Variants of an antibody Fv against 8-oxo-dGTP diphosphatase

The target is a bacterial 8-oxo-dGTP diphosphatase: MNQRIEVVGAVIVKEGKVLCTQRSVTMRLPHKWEFPGGKVEAGETLKEALVREIKEELDCVIQVNEKITRTEFDYTKSKIALNTFYCSLKGDDIELLEHEAMKWVAPKELLKLTWAPADIPTVRMIMRQMND

The starting Fv, with heavy and light chains each numbered sequentially: VH: EVQLVQSGAEVKKPGSSVKVSCKASGGSSKNFTISWVRQAPGQGLEWMGVIFPFSGETNYAQKFQGRVTITADESTSTAYMELSSLRSEDTAVYYCARKEFNVLQMTRVMYWGQGTLVTVSS VL: NFMLTQPHSVSESPGKTVTISCTRSSGGIEFNNVQWYQQRPGSAPTTVIYDSNKRPSGVPDRFSGSIDSSSNSASLTISGLKTEDEADYYCQSDDDRLDQDVFGGGTKLTVL

Predicted structure:
Amino acid sequence: MNQRIEVVGAVIVKEGKVLCTQRSVTMRLPHKWEFPGGKVEAGETLKEALVREIKEELDCVIQVNEKITRTEFDYTKSKIALNTFYCSLKGDDIELLEHEAMKWVAPKELLKLTWAPADIPTVRMIMRQMND
Amino acid sequence: EVQLVQSGAEVKKPGSSVKVSCKASGGSSKNFTISWVRQAPGQGLEWMGVIFPFSGETNYAQKFQGRVTITADESTSTAYMELSSLRSEDTAVYYCARKEFNVLQMTRVMYWGQGTLVTVSS
Amino acid sequence: NFMLTQPHSVSESPGKTVTISCTRSSGGIEFNNVQWYQQRPGSAPTTVIYDSNKRPSGVPDRFSGSIDSSSNSASLTISGLKTEDEADYYCQSDDDRLDQDVFGGGTKLTVL
Repeated sequence: MNQRIEVVGAVIVKEGKVLCTQRSVTMRLPHKWEFPGGKVEAGETLKEALVREIKEELDCVIQVNEKITRTEFDYTKSKIALNTFYCSLKGDDIELLEHEAMKWVAPKELLKLTWAPADIPTVRMIMRQMND
Repeated sequence: EVQLVQSGAEVKKPGSSVKVSCKASGGSSKNFTISWVRQAPGQGLEWMGVIFPFSGETNYAQKFQGRVTITADESTSTAYMELSSLRSEDTAVYYCARKEFNVLQMTRVMYWGQGTLVTVSS
Repeated sequence: NFMLTQPHSVSESPGKTVTISCTRSSGGIEFNNVQWYQQRPGSAPTTVIYDSNKRPSGVPDRFSGSIDSSSNSASLTISGLKTEDEADYYCQSDDDRLDQDVFGGGTKLTVL
């Protein structure tokens, strides 16, 4: 069965800005901006997967809050569904273990970054929900 | 503060449909959902489905898929739940619930309507 | 899908403390927050705990919520029990894969 791959992404909010991370040169879609996250493993809930991925990628602990949207995106050889959630930090420090860069971005400025295409619907929802 | 006021009780015949309304007053959040939950006499709460009013996206419990339609009218701040092909076991109190989420504070507030009794009898 | 299992009933005397359990059959309870609703006879449910341990405005601090990851369960604790606390109590969590809410079967609290 050609099944859609479930993926999670964290929109970490701090002081009205969101954390954006840049994909490294060794990743697919290098240098594109994304929300950090990854694939859901067998037996995990979406939020379990997200907590695990953020610890692995950023060495921090998050509280996962409200779901933002589910974005289905079809690559040439794979189909994904990106599930994004608003999150808050439970700790202080972020260490980039996989990504090339990070940036705290005000919602009005999000589209100035060059995003991975699957993340665009989430960016637009953030701009709609946080610009008030 | 949000108040949810639902339409009045209804008596319906088997095979017919019912449409229950849920009007919100006071709500201003751009991030909210409307859920419908029913409770048959002497039974627990049973989730039926949800609408995300801005996108119009809906999600229904499998038990009700094909019989339930949830809609929202933003201009009147009113959500609707329509249940078709009614049977006697659909006799229940139907509640709407509105969940508002404040992204900046990471807080949630849940509001419940007063409930609408729908009786299905021949 | 998963189930939330509650005891069918609990009872306790006024002034005492009661704890109502809610066990999740699969998926980590600490990752999918639990709500608690109080329903008095003939009334709509009201929220007494959200996000596993937070109280809405107006809910007395004698109501508290907790989770235990080792048993994959949530608990509602009511201290200083009053006769007006006699009600049905429901836990609820979500199935975040299906975007659906799941309710426990409910617990009838009797205050003797």

All structures and effects on binding are computed predictions, not laboratory measurements.

Trial 1 makes light D94K and D96L in CDR-L3. Light D94 forms a salt bridge with target K47, while light D96 lies against target T45, L46 and K47 and hydrogen-bonds to the backbone of the latter two. The variant is predicted to bind far more weakly than the start, and no reliable pose emerges. Charge repulsion and lost backbone bonds could both contribute.

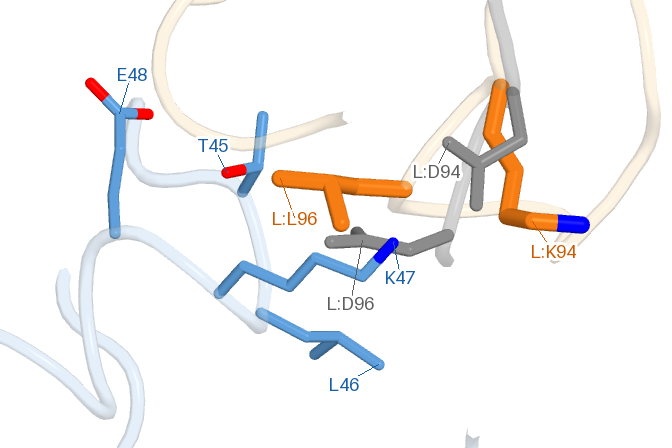
Light D94K and D96L overlaid on the earlier pose near target T45 to E48, with old side chains gray, new ones orange and target residues blue. In every panel, a dashed line is a polar contact in that particular model; the description keeps to bonds found in a majority of the models.

Trial 2 pairs heavy R108H, replacing a CDR-H3 salt-bridge partner of target E66, with light D96H, replacing the aspartate that holds the backbone of target L46 and K47. Together they are predicted to destabilize the complex greatly. The binder cannot be placed with confidence, but histidine probably reproduces neither arginine's charge nor aspartate's bonding geometry.

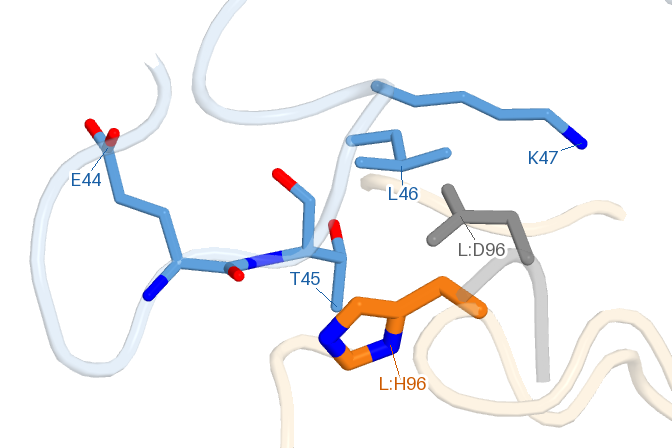
Light D96H overlaid on the earlier pose near target E44 to K47.

Trial 3 tests heavy F101N in CDR-H3, where the phenylalanine rests on target N65, E66 and Y86. The mutation is predicted to weaken binding. Asparagine keeps only the contact with target E66, and heavy K99 loses its salt bridge to that residue. The ring likely both covers these target strands and positions its own loop.

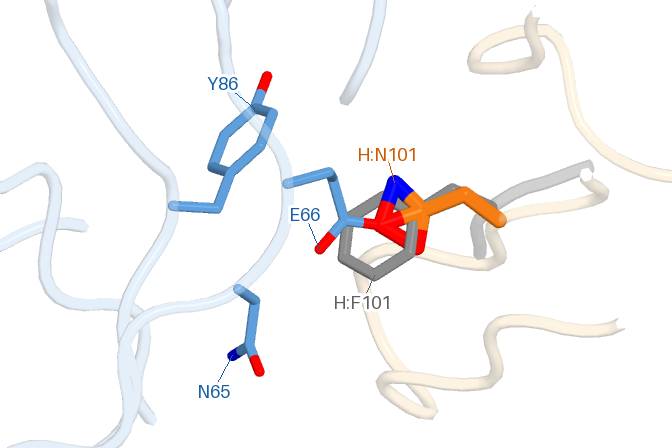
Heavy F101N with target N65, E66 and Y86.

Trial 4 replaces the same ring through heavy F101L and adds heavy K30R, at a CDR-H1 lysine paired with target D132. This variant is predicted to bind more weakly. Arginine retains the salt bridge and bonds to the backbone of target R128 and N131, but leucine loses target N65 and Y86. The missing ring is the likelier cause, suggesting that hydrophobicity alone is insufficient here.

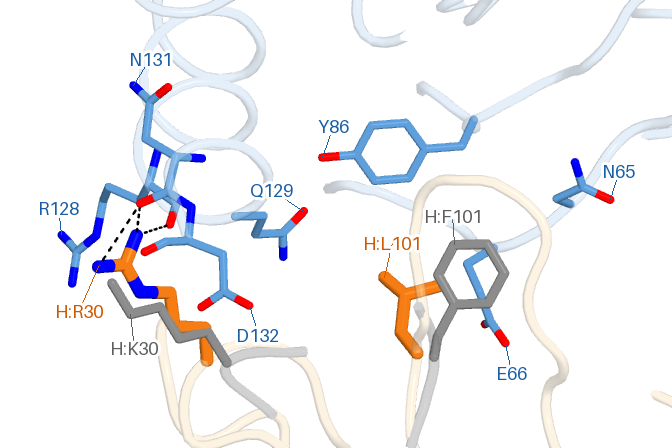
Heavy K30R and F101L with target N65, E66, Y86, R128, N131 and D132.

Trial 5 makes heavy V103I, at a CDR-H3 valine touching target Y86 and M130. The mutation is predicted to strengthen binding, and this variant becomes the best design so far. Isoleucine keeps both contacts and also reaches target Q129. Elsewhere, heavy F54 gains target M125 and Q129, while heavy N31 loses Q129 and heavy F101 loses N65. The extra carbon probably fills spare room on a partly nonpolar surface.

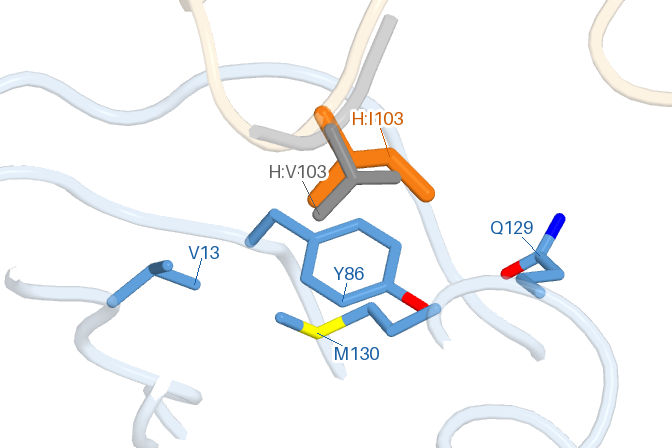
Heavy V103I with target V13, Y86, Q129 and M130.

Trial 6 adds heavy F54Y and light G27L to that design. Heavy F54, in CDR-H2, lies on target M125 and Q129, while light G27, in CDR-L1, only grazes target T45 and E48. Binding is predicted to weaken sharply. Without a dependable pose, it is unclear whether the added hydroxyl or the leucine's bulk is responsible.

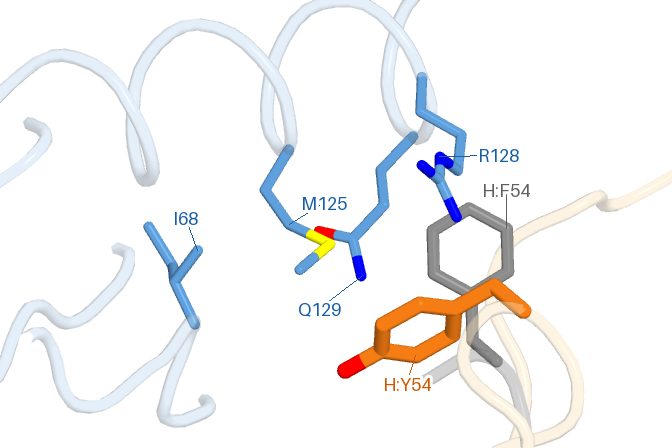
Heavy F54Y with target I68, M125, R128 and Q129.

Trial 7 combines heavy F101S, at the ring now resting on target E66, with light D94L, at the partner of target K47. The pair is predicted to destabilize the complex. Serine still touches target E66, but leucine hardly reaches target K47, and heavy K99 loses its salt bridge. Losing charge pairs on both chains plausibly explains the decline.

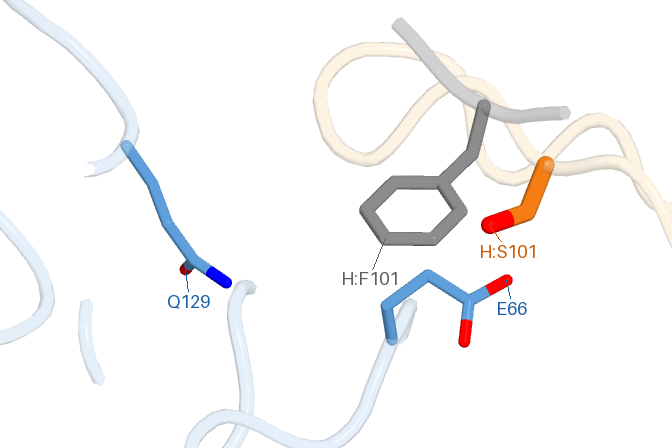
Heavy F101S with target E66 and Q129.

Trial 8 changes only the aspartate paired with target K47, through light D94Y. The variant is predicted to bind much more weakly and has no reliable pose. Because the variant with leucine here kept a pose, tyrosine's bulk may add to the cost of removing the charge.

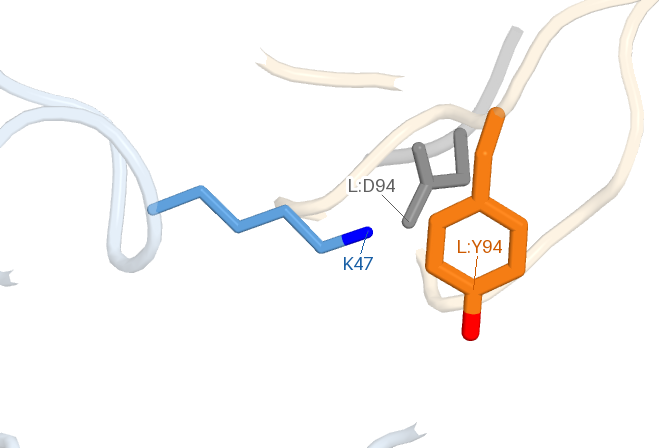
Light D94Y with target K47.

Trial 9 tests light F31Y in CDR-L1, where the ring sits against K47, E48 and V51 of a target helix. Predicted binding is essentially unchanged, and the mutation is not kept. Tyrosine touches the same residues, so its hydroxyl seems tolerated without adding anything.

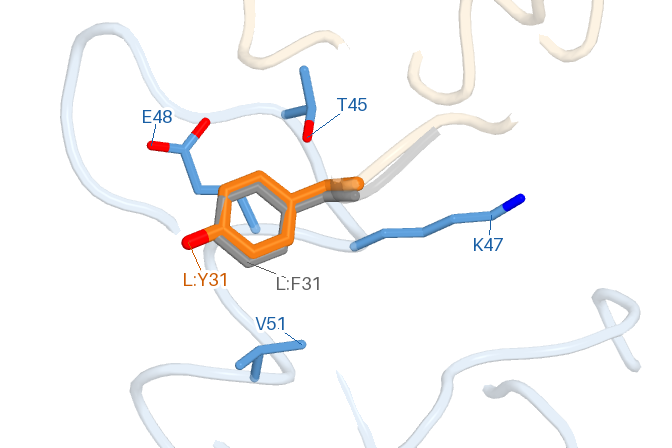
Light F31Y with target T45, K47, E48 and V51.

Trial 10 makes heavy R108S and light N32H. The arginine forms a salt bridge with target E66 and a hydrogen bond with target N65, while the CDR-L1 asparagine touches and hydrogen-bonds to target T45. The pair is predicted to stabilize the complex greatly, and both mutations join heavy V103I in the best design so far. Serine hydrogen-bonds to target E66, and histidine keeps target T45 while also touching K47. Heavy M106 gains contact with target Y86 and C87, and light N33 bonds to target Q63. The small serine may let CDR-H3 settle closer while histidine adds surface, but their contributions cannot be separated.

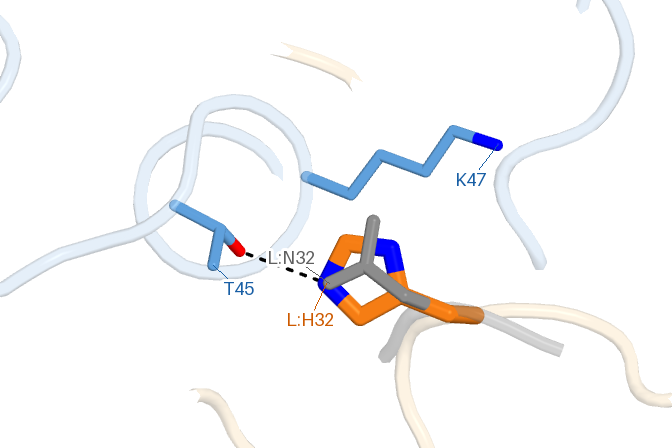
Light N32H with target T45 and K47.

Trial 11 tests heavy K99H, at the CDR-H3 lysine that forms a salt bridge with target E66. It is predicted to bind more weakly than the best design so far. Histidine still touches the glutamate and hydrogen-bonds to it, which suggests that the full positive charge matters.

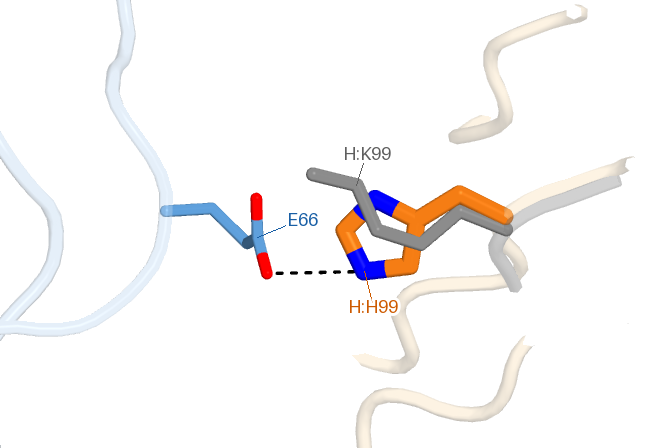
Heavy K99H with target E66.

Trial 12 makes heavy K30S, at a lysine now bonded to the backbone of target N131. Binding is predicted to stay about the same, and lysine is retained. Serine only brushes target Q129, so the lost bond near the target's C-terminus appears to contribute little.

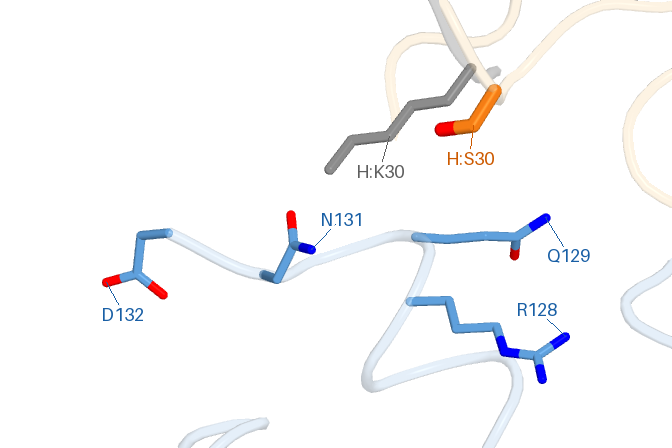
Heavy K30S with target R128, Q129, N131 and D132.

Trial 13 pairs heavy K99D, at the partner of target E66, with light F31W, at the ring on target K47, E48 and V51. These mutations are predicted to weaken binding severely. Aspartate puts a negative charge beside target E66, and tryptophan loses target K47. Repulsion is a likely cause, though the larger ring may also contribute.

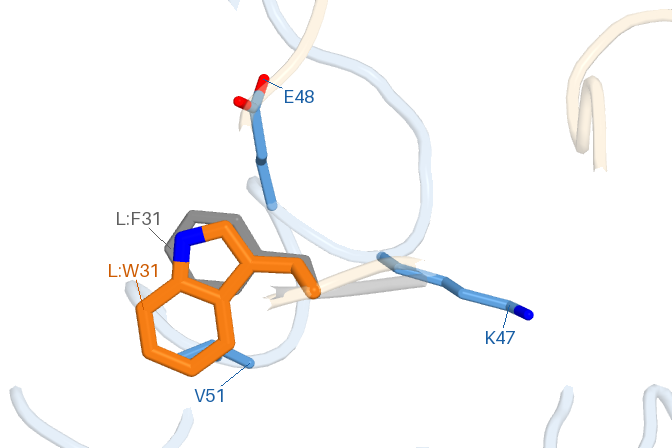
Light F31W with target K47, E48 and V51.

Trial 14 introduces heavy F54E and light F31K. The heavy-chain ring touches target M125 and R128, and the light-chain ring covers target K47, E48 and V51. The variant is predicted to bind more weakly. Glutamate forms a salt bridge with target R128 but leaves M125, while lysine loses target K47. The new charge pair apparently cannot make up for the lost nonpolar contact.

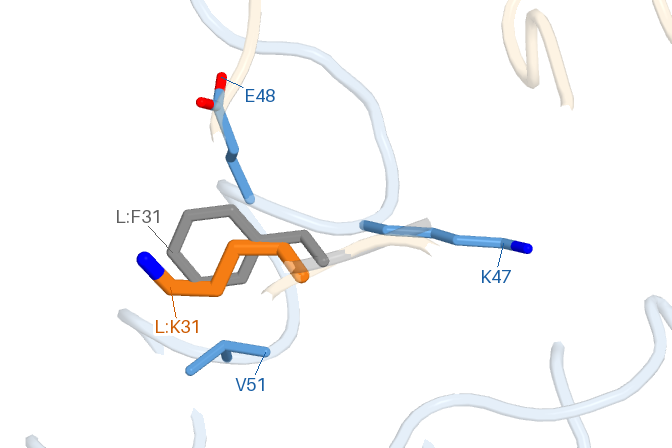
Light F31K with target K47, E48 and V51.

Trial 15 combines heavy F101S, at the ring spanning target N65, E66 and Y86, with light F31W, at the ring on target K47, E48 and V51. A large destabilization of the complex is predicted. Serine scarcely reaches target E66, tryptophan loses target K47, and heavy M106 loses target V13 and Y86. Packing probably suffers at both patches at once.

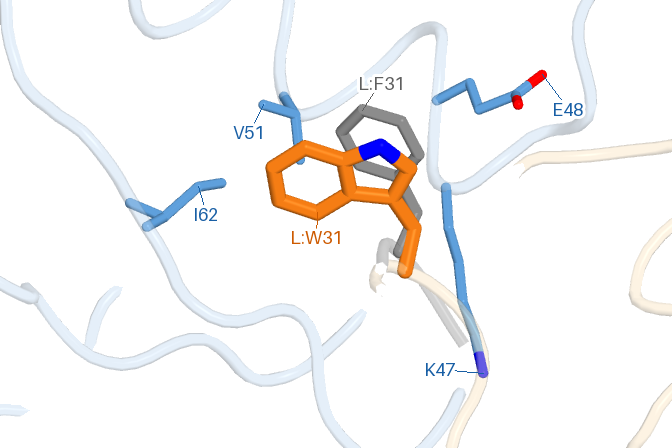
Light F31W with target K47, E48, V51 and I62.

Trial 16 makes heavy F54L, at the ring on target M125 and R128, and light G27R, at the glycine skimming target T45 and E48. The variant is predicted to bind more tightly and becomes the best design so far. Leucine lies against target R128 and hydrogen-bonds to it through its own backbone. Arginine touches target G43 and forms a salt bridge with target E48, although light G28 loses its backbone bond to that glutamate. The added charge pair is a plausible source of the gain, but neither mutation is tested alone.

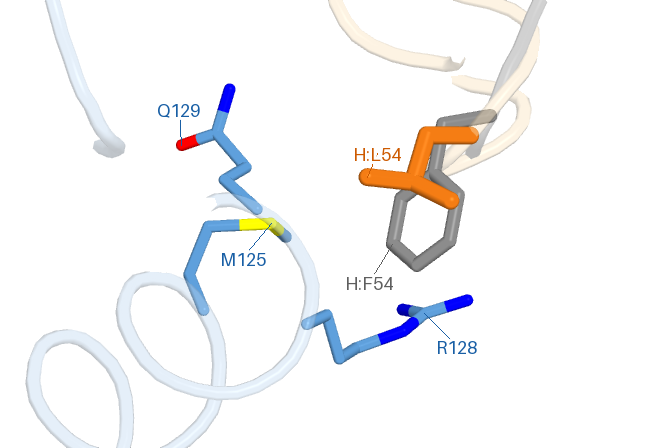
Heavy F54L with target M125, R128 and Q129.

Trial 17 pairs heavy L54D, at the leucine on target R128, with light D96L, at the aspartate bonded to the backbone of target L46 and K47. The pair is predicted to weaken binding greatly, leaving no trustworthy pose. Leucine's side chain cannot accept hydrogen bonds, which may explain the result, though the heavy-chain mutation could share the blame.

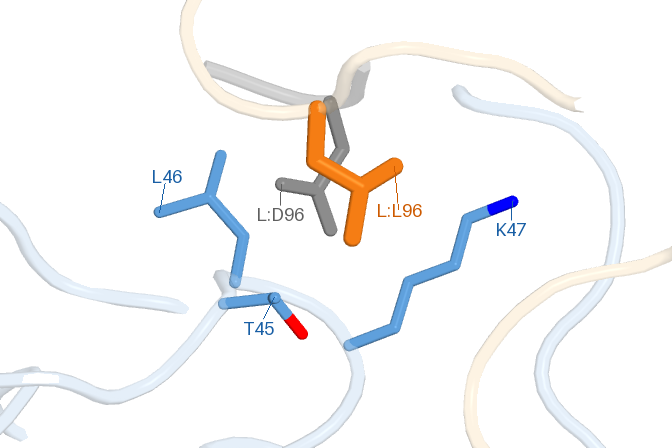
Light D96L overlaid on the earlier pose near target T45, L46 and K47.

The best design overall comes from trial 16 and carries heavy F54L, V103I and R108S with light G27R and N32H. Its interface is modelled with confidence, and it is predicted to bind far more tightly than the start.

Its sequence is: VH: EVQLVQSGAEVKKPGSSVKVSCKASGGSSKNFTISWVRQAPGQGLEWMGVIFPLSGETNYAQKFQGRVTITADESTSTAYMELSSLRSEDTAVYYCARKEFNILQMTSVMYWGQGTLVTVSS VL: NFMLTQPHSVSESPGKTVTISCTRSSRGIEFHNVQWYQQRPGSAPTTVIYDSNKRPSGVPDRFSGSIDSSSNSASLTISGLKTEDEADYYCQSDDDRLDQDVFGGGTKLTVL

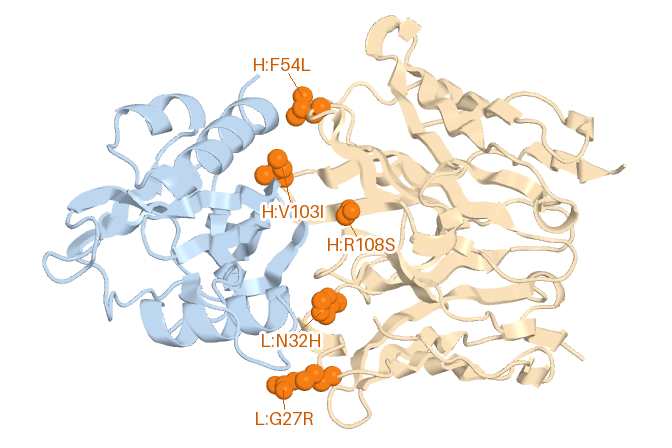
The final complex, with the target pale blue, the binder pale orange and side chains that differ from the start as orange spheres.

Around target T45 to V51, the predictions favor aspartate at light 94 to pair with K47 and at light 96 to hold the target backbone. Every variant replacing either fares worse, although light 96 is never changed alone. Phenylalanine or tyrosine suits light 31, whereas tryptophan and lysine lose contact with target K47. Arginine at light 27 and histidine at light 32 extend this patch, each as part of a favored pair.

Around target E66 and Y86, the predictions favor a positive lysine at heavy 99, an aromatic ring at heavy 101 and isoleucine over valine at heavy 103, with heavy M106 packed alongside. Serine at heavy 108 and leucine at heavy 54, the latter against target R128, also belong to favored pairs, while heavy 30 seems permissive. The changes to avoid are those that place like charges beside target K47 or E66, shrink the ring at heavy 101, or remove the aspartates at light 94 and 96.